# A nanobody against a bacterial HTH cro/C1-type domain

The surface this nanobody covers is a short loop and the helices flanking it, on a bacterial HTH cro/C1-type domain-containing protein. It offers exposed backbone, charged side chains and hydrophobic leucines. All structures and binding effects described here, however plausible, are computed rather than measured.

Target sequence: MQPSIARSARQVGRQVQRIRLEKGLNQTELAHLSGQRQEMISKIETGQSGVKLTTLFDILAALGLEMSLSPRSQSSPADIEDIF

Starting nanobody: QVQLVESGGGLVQAGGSLRLSCAVSGRTSRVLFVGWFRQAPGKEREFVAGIRAHGGSTYVADSAKGRFTISRDNAKNSVYLQMDSLKPEDTALYYCAAIVGPDIAKRGEPSAYDYWGQGTQVTVSS

Numbering is sequential along each chain and follows no antibody scheme. In the binder's CDR1 loop, Ser29 makes a backbone hydrogen bond to target His32, and Leu32 rests on target Leu33. In CDR2, Arg52 forms a salt bridge with target Glu29 and a hydrogen bond to the backbone of target Gly24. In CDR3, Pro102 and Ala105 lie against target Lys23, and Ile104 against target Leu25. Both Ile104 and Ala105 also hydrogen-bond to Lys23, backbone to backbone.

Each variant is built from and compared with the reference, the best design so far.

## His54Leu

What does His54Leu do in CDR2? It is predicted to boost binding, and it enters the reference. Histidine lies against target Thr28 and Glu29; leucine keeps both and also reaches target His32. Its branched, nonpolar side chain may fit better against the carbon portions of these helix residues.

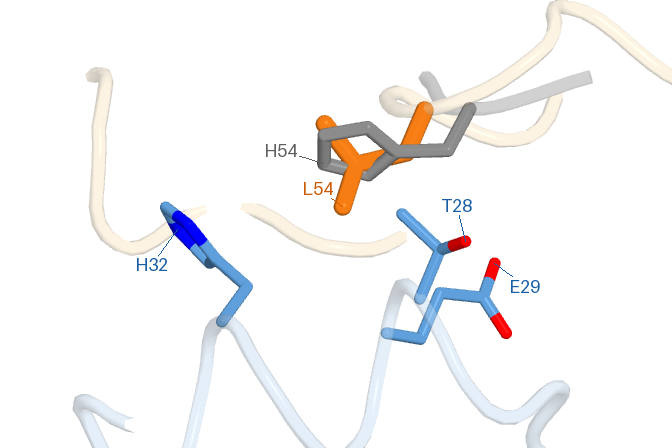
His54Leu, with the old side chain gray, the new one orange, and target Thr28, Glu29 and His32 blue. Each close-up shows one of several predicted models, with close polar atoms joined by dashes; the description keeps to bonds found in a majority of the models.

## Leu54Trp

How does Leu54Trp compare? It scores below the reference, so leucine stays. Tryptophan still meets target Glu29 and His32 but loses Thr28, suggesting that its large, rigid ring follows the helix surface less well.

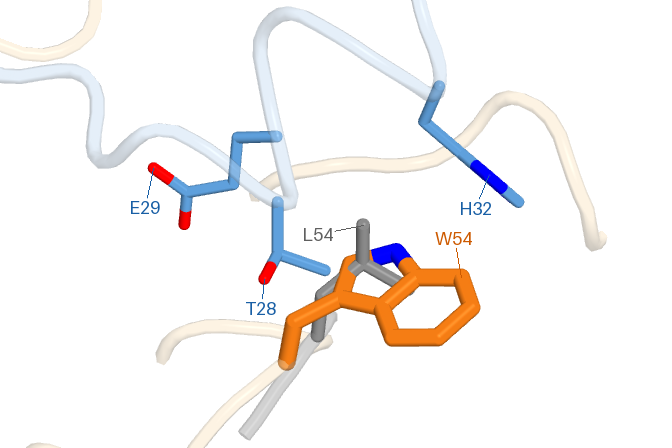
Leu54Trp beside target Thr28, Glu29 and His32.

## Arg52Asp, Leu54Val, Pro102Asp, Ala105Val

What follows from combining Arg52Asp, Leu54Val, Pro102Asp and Ala105Val? The variant is predicted to bind far more weakly and cannot be placed reliably. Asp52 replaces the positive partner of target Glu29 with a like charge, and Asp102 puts a charge where proline rests on target Lys23. Either could hurt, though neither is isolated.

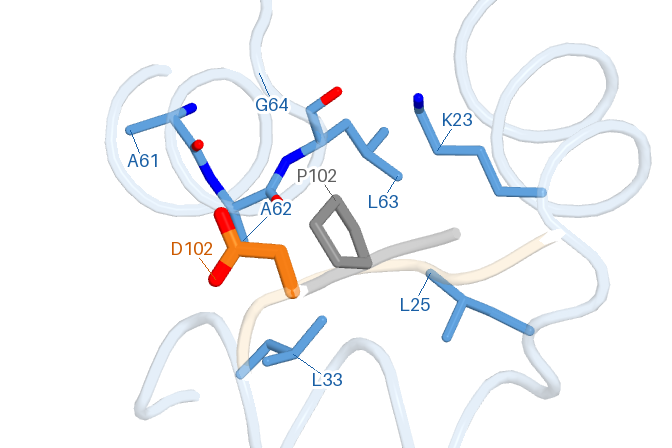
Pro102Asp overlaid on the reference pose, near target Lys23, Leu25, Leu33 and Leu63.

## Ser29Asp, Val100Ile, Pro102Asp, Ile104Lys

And Ser29Asp with Val100Ile, Pro102Asp and Ile104Lys? This set scores far below the reference, leaving its position on the target uncertain. In the reference, Val100 grazes target Leu33 and Ile104 covers target Leu25. Bringing the charges of Asp102 and Lys104 toward these leucines plausibly costs favorable interactions with water.

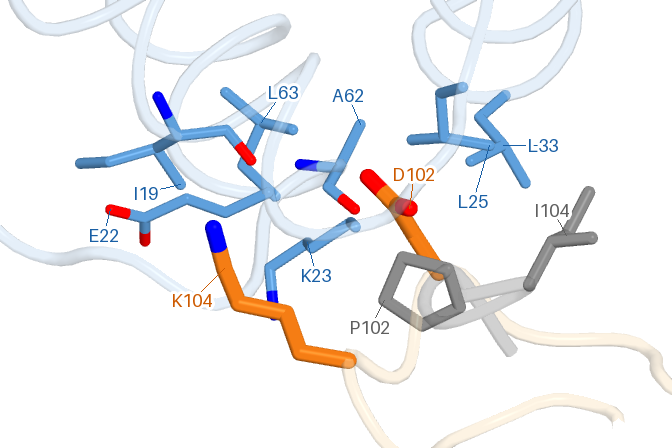
Ile104Lys and Pro102Asp overlaid on the reference pose, near target Lys23, Leu25 and Leu33.

## Ser29Pro, Leu32Glu, Asp103Asn, Ile104Ser

How do Ser29Pro, Leu32Glu, Asp103Asn and Ile104Ser fare? They are predicted to diminish binding greatly, and no dependable complex emerges. The hydrophobic partners of target Leu33 and Leu25 both turn polar, binder Asp103 loses its charge beside target Lys23, and proline constrains the backbone that bonds to target His32. Any of these may contribute.

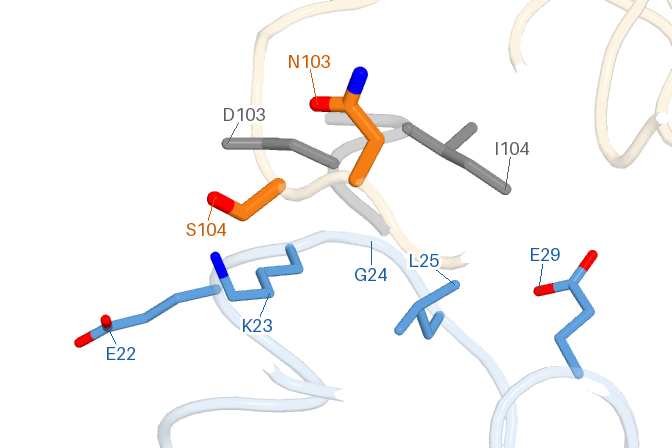
Ile104Ser and Asp103Asn overlaid on the reference pose, near target Lys23, Gly24 and Leu25.

## Val34Met, Ala105Ser, Lys106Arg, Gly108Phe

What happens with Val34Met, Ala105Ser, Lys106Arg and Gly108Phe? The variant is predicted to bind more tightly, and all four carry forward. Ser105 keeps alanine's contacts with target Lys23, while its hydroxyl adds a hydrogen bond to the backbone of target Glu22. Elsewhere, Ile104 gains contact with target Gly24, and Leu54 loses target Thr28.

The other substituted positions make no lasting target contact before or after. The new bond is an attractive explanation, but those positions could also help by shaping the loops.

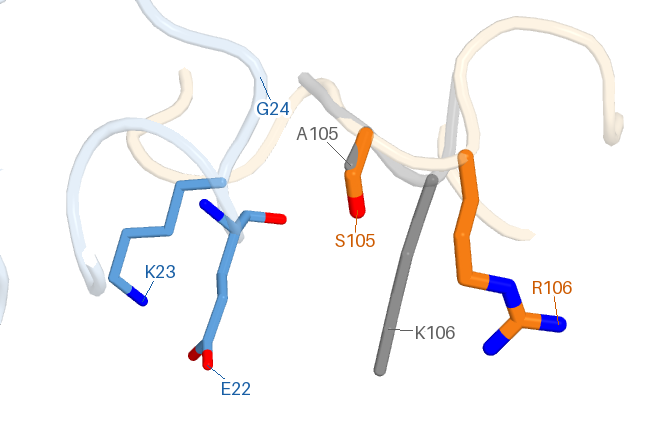
Ala105Ser and Lys106Arg with target Glu22, Lys23 and Gly24.

## Leu32Ile

What does Leu32Ile change in CDR1? It scores about level with the reference and is not kept. Isoleucine preserves the contact with target Leu33 and adds one with Glu29. Either isomer seems to serve here, and an extra contact need not be an improvement.

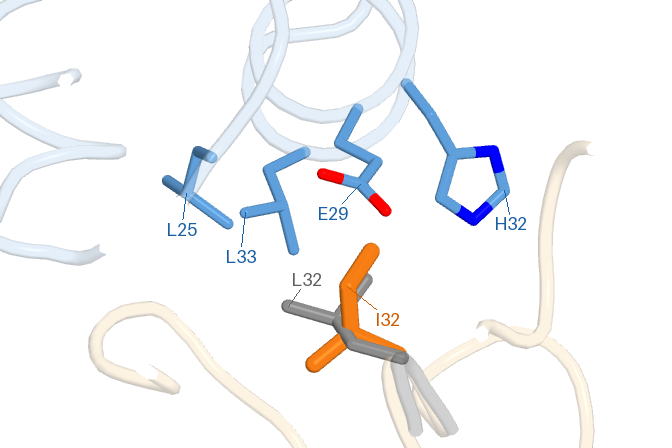
Leu32Ile with target Leu25, Glu29, His32 and Leu33.

## Leu32Tyr, Leu54Ile, Asp103Lys, Ile104Asn

Where do Leu32Tyr, Leu54Ile, Asp103Lys and Ile104Asn lead? They score far below the reference, without a trustworthy placement. Lys103 may repel target Lys23, and Asn104 offers target Leu25 a polar amide in place of hydrocarbon. The reshaped side chains facing the helix could matter too.

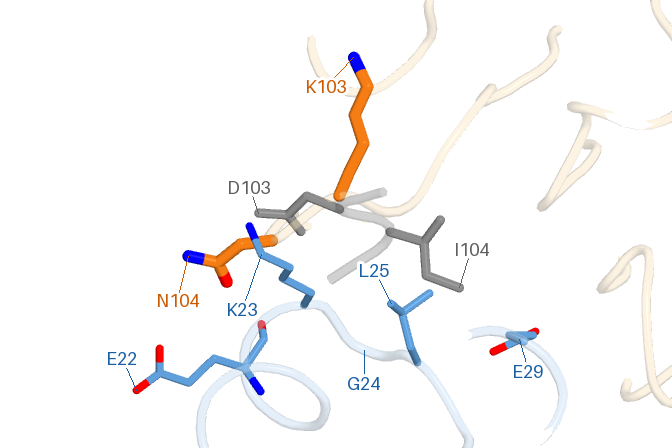
Ile104Asn and Asp103Lys overlaid on the reference pose, near target Lys23, Gly24 and Leu25.

## Ser57Thr

What about Ser57Thr in CDR2? Predicted binding is essentially unchanged, and the reference stands. Neither residue engages the target steadily, so the added methyl group presumably has nothing there to act on.

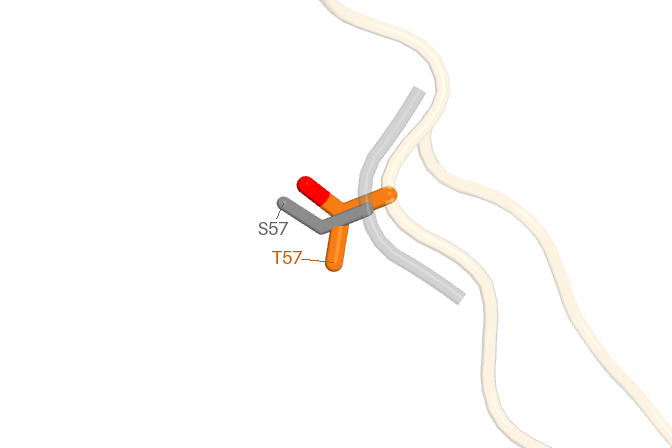
Ser57Thr, with no target residue near enough to draw.

## Leu32Phe, Arg52Ile, Asp103Phe, Ser105Phe

What do Leu32Phe, Arg52Ile, Asp103Phe and Ser105Phe do together? They are predicted to diminish binding sharply, and the binding geometry is unresolved. The new side chains cannot reproduce Arg52's bonds to target Glu29 and Gly24, or Ser105's to Glu22. Added hydrophobic bulk apparently does not compensate, and it may crowd target Lys23.

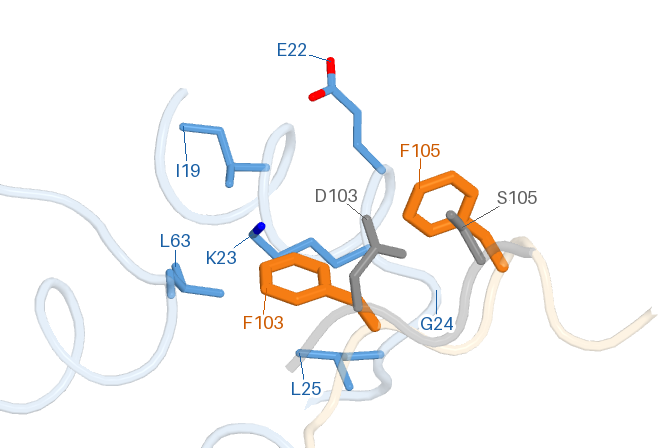
Ser105Phe and Asp103Phe overlaid on the reference pose, near target Glu22, Lys23 and Gly24.

## Arg52Pro, Leu54Ala, Asp103Val, Ile104Leu

How does a variant with Arg52Pro, Leu54Ala, Asp103Val and Ile104Leu compare? It is predicted to bind much more weakly and has no reliable orientation. It removes the complementary charges beside target Glu29 and Lys23, and shortens the side chain lying on target His32. Proline may also distort CDR2, but these effects cannot be separated.

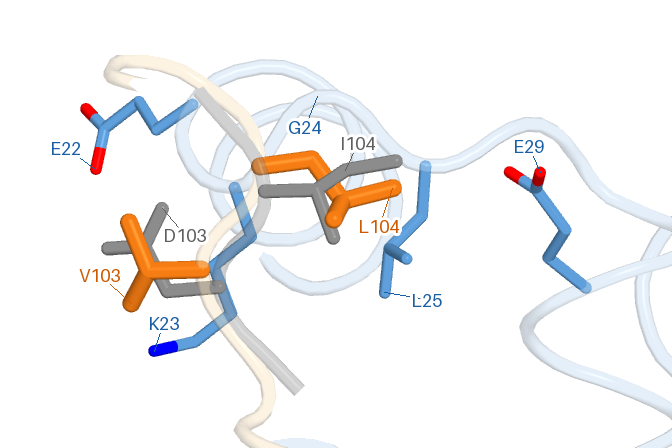
Ile104Leu and Asp103Val overlaid on the reference pose, near target Lys23, Gly24 and Leu25.

## Val31Ile, Leu54Phe, Pro102Ile, Asp103Pro

What comes of Val31Ile, Leu54Phe, Pro102Ile and Asp103Pro? The combination scores far below the reference, with a structure too uncertain to read. In the reference, Val31 has no lasting target contact, whereas Pro102 skims target Lys23, Leu25, Leu33 and Ala62. Shifting proline along by one position may bend CDR3 just ahead of its backbone bonds to Lys23.

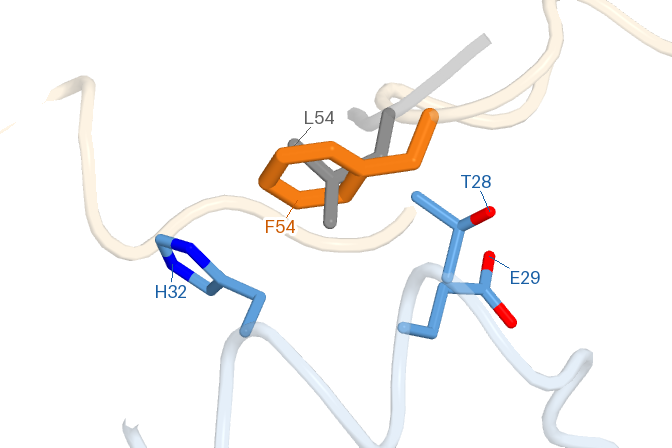
Leu54Phe with target Thr28, Glu29 and His32.

## Leu54Phe, Pro102Ala, Asp103Ser, Arg106Lys

And if Leu54Phe comes with Pro102Ala, Asp103Ser and Arg106Lys? The variant is predicted to bind far more weakly. Phe54 and Ala102 keep their predecessors' contacts, Lys106 makes no steady ones, and Ser103 even adds a hydrogen bond to the backbone of target Lys23. However, Ile104 loses target Leu25, and Ser105 loses its bond to target Glu22. A subtly shifted CDR3, or the missing charge at 103, may be responsible.

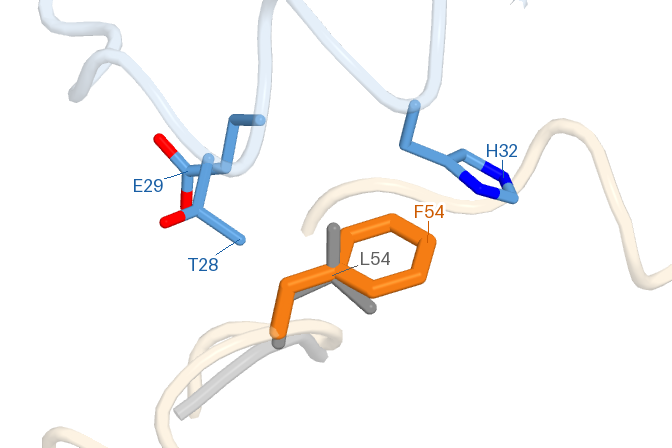
Leu54Phe in this variant, beside target Thr28, Glu29 and His32.

## Leu32Ile, Ala53Trp, Ser57Thr, Ile104Met

What results from Leu32Ile, Ala53Trp, Ser57Thr and Ile104Met? This variant scores above the reference and replaces it. Ile32 stays on target Leu33, while Trp53 and Thr57 make no steady target contact. Met104 retains the backbone bond to target Lys23 and the contact with Gly24, but leaves Leu25. Elsewhere, binder Arg30 settles on target Leu33 and Pro102 on target Leu63, while Ser105 loses its bond to target Glu22.

Leu32Ile and Ser57Thr are each neutral alone, which points toward Trp53, the flexible Met104 or a joint effect that reseats the loops.

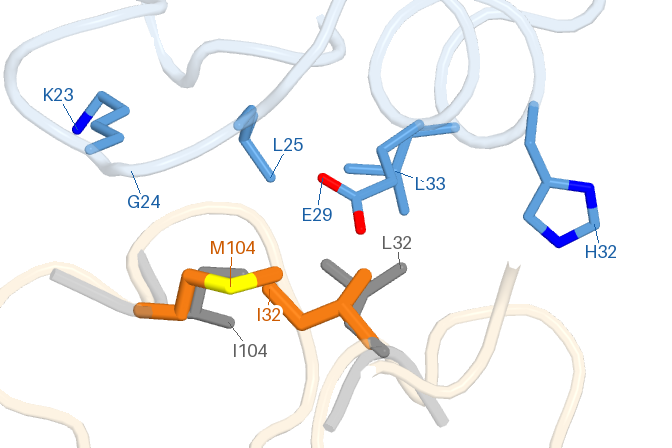
Ile104Met and Leu32Ile with target Lys23, Gly24, Leu25 and Leu33.

## Ser105Ile

What is the effect of Ser105Ile in CDR3? It is predicted to diminish binding, so serine stays. Both residues lie against target Lys23 and bond to its backbone, so the contacts do not explain the difference. A bulkier, branched side chain may suit this spot less well.

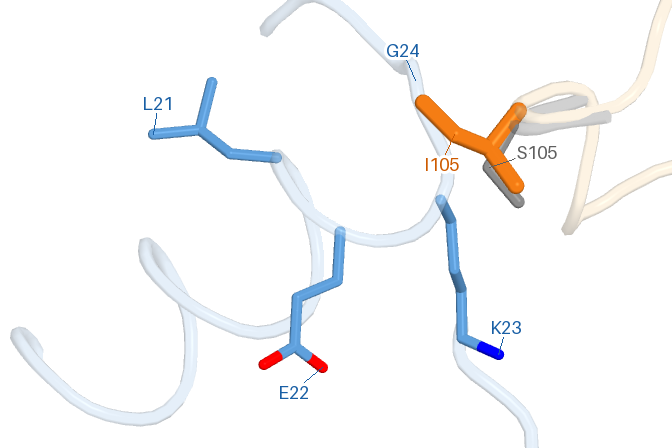
Ser105Ile with target Leu21, Glu22, Lys23 and Gly24.

## Ser29Tyr

How does Ser29Tyr fare in CDR1? It scores below the reference and is dropped. The backbone bond to target His32 survives, but neighboring binder Arg30 loses target Leu33. Perhaps the large ring displaces that part of the loop.

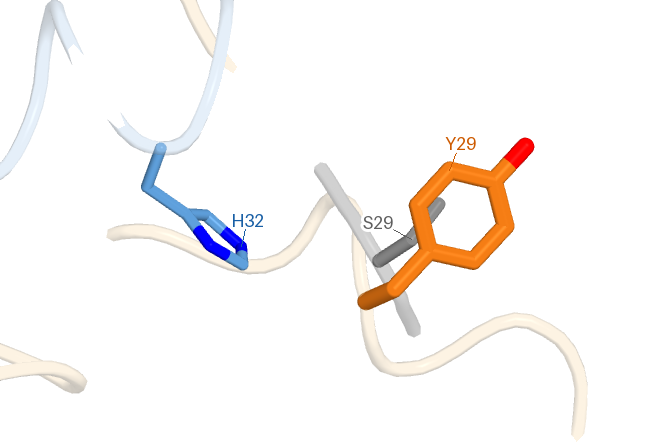
Ser29Tyr beside target His32.

## Ser29Leu, Arg30Trp, Leu54Ser, Pro102Asp

What about Ser29Leu, Arg30Trp, Leu54Ser and Pro102Asp? The variant is predicted to bind much more weakly, with no credible placement. Ser54 offers less nonpolar surface to target Glu29 and His32, and Asp102 brings charge toward target Leu63. Every variant containing Pro102Asp fares badly, although none tests it alone.

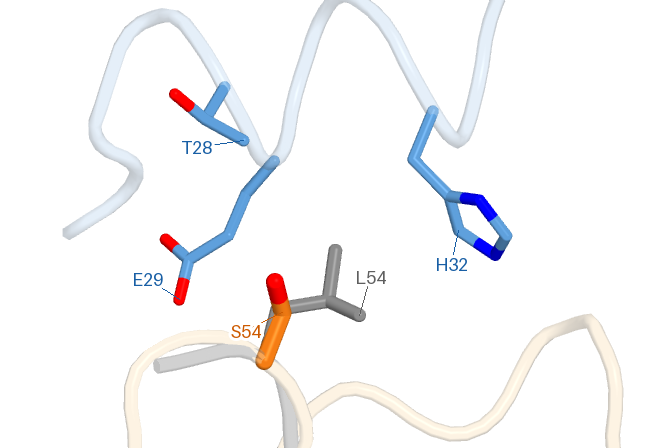
Leu54Ser overlaid on the reference pose, near target Thr28, Glu29 and His32.

## Asp103Tyr

What does Asp103Tyr do in CDR3? By itself it is predicted to diminish binding greatly, and the complex becomes uncertain. Aspartate lies against target Lys23, where its small size and negative charge may both help, though no salt bridge is modelled. Tyrosine gives up both properties and might also disturb the adjacent backbone bonds.

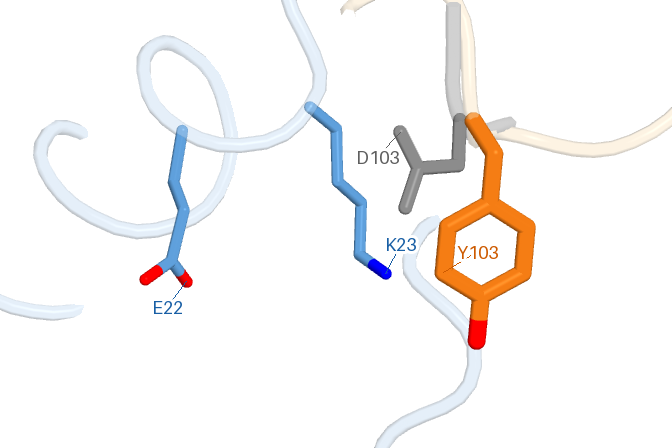
Asp103Tyr with target Glu22 and Lys23.

## The resulting design and what the target wants

The best design overall carries Leu32Ile, Val34Met, Ala53Trp, His54Leu, Ser57Thr, Ile104Met, Ala105Ser, Lys106Arg and Gly108Phe. It scores far above the start, and its interface is predicted with moderate confidence.

Final nanobody: QVQLVESGGGLVQAGGSLRLSCAVSGRTSRVIFMGWFRQAPGKEREFVAGIRWLGGTTYVADSAKGRFTISRDNAKNSVYLQMDSLKPEDTALYYCAAIVGPDMSRRFEPSAYDYWGQGTQVTVSS

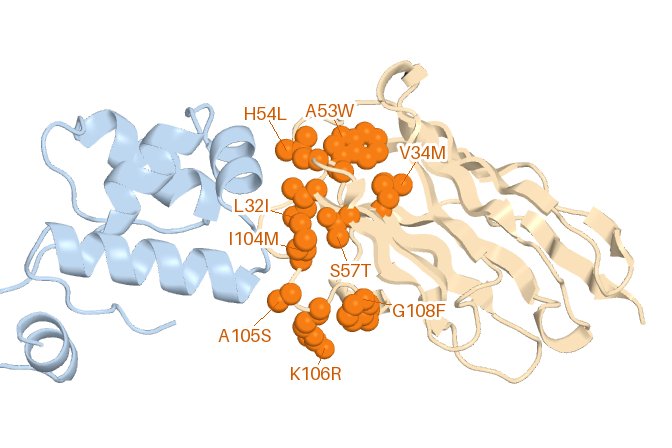
The final complex, with the target pale blue, the binder pale orange and side chains that differ from the start as orange spheres.

The predictions favor a CDR3 fitted around target Lys23. That means proline at binder position 102, aspartate at 103, a nonpolar methionine or isoleucine at 104 and a small residue such as serine at 105, with the last two positions bonding backbone to backbone with the lysine.

Toward the adjoining helix, they favor keeping binder Arg52 paired with target Glu29 and Gly24, and prefer leucine at 54 to histidine or tryptophan. In CDR1, leucine or isoleucine at 32 and arginine at 30 cover target Leu33, while a small serine at 29 bonds to target His32.

They disfavor the bulkier residues tested singly at binder positions 29, 54, 103 and 105. On the less direct evidence of combined substitutions, they also argue against removing Arg52 or placing charged or polar side chains at 32, 102 and 104, near the target's leucines.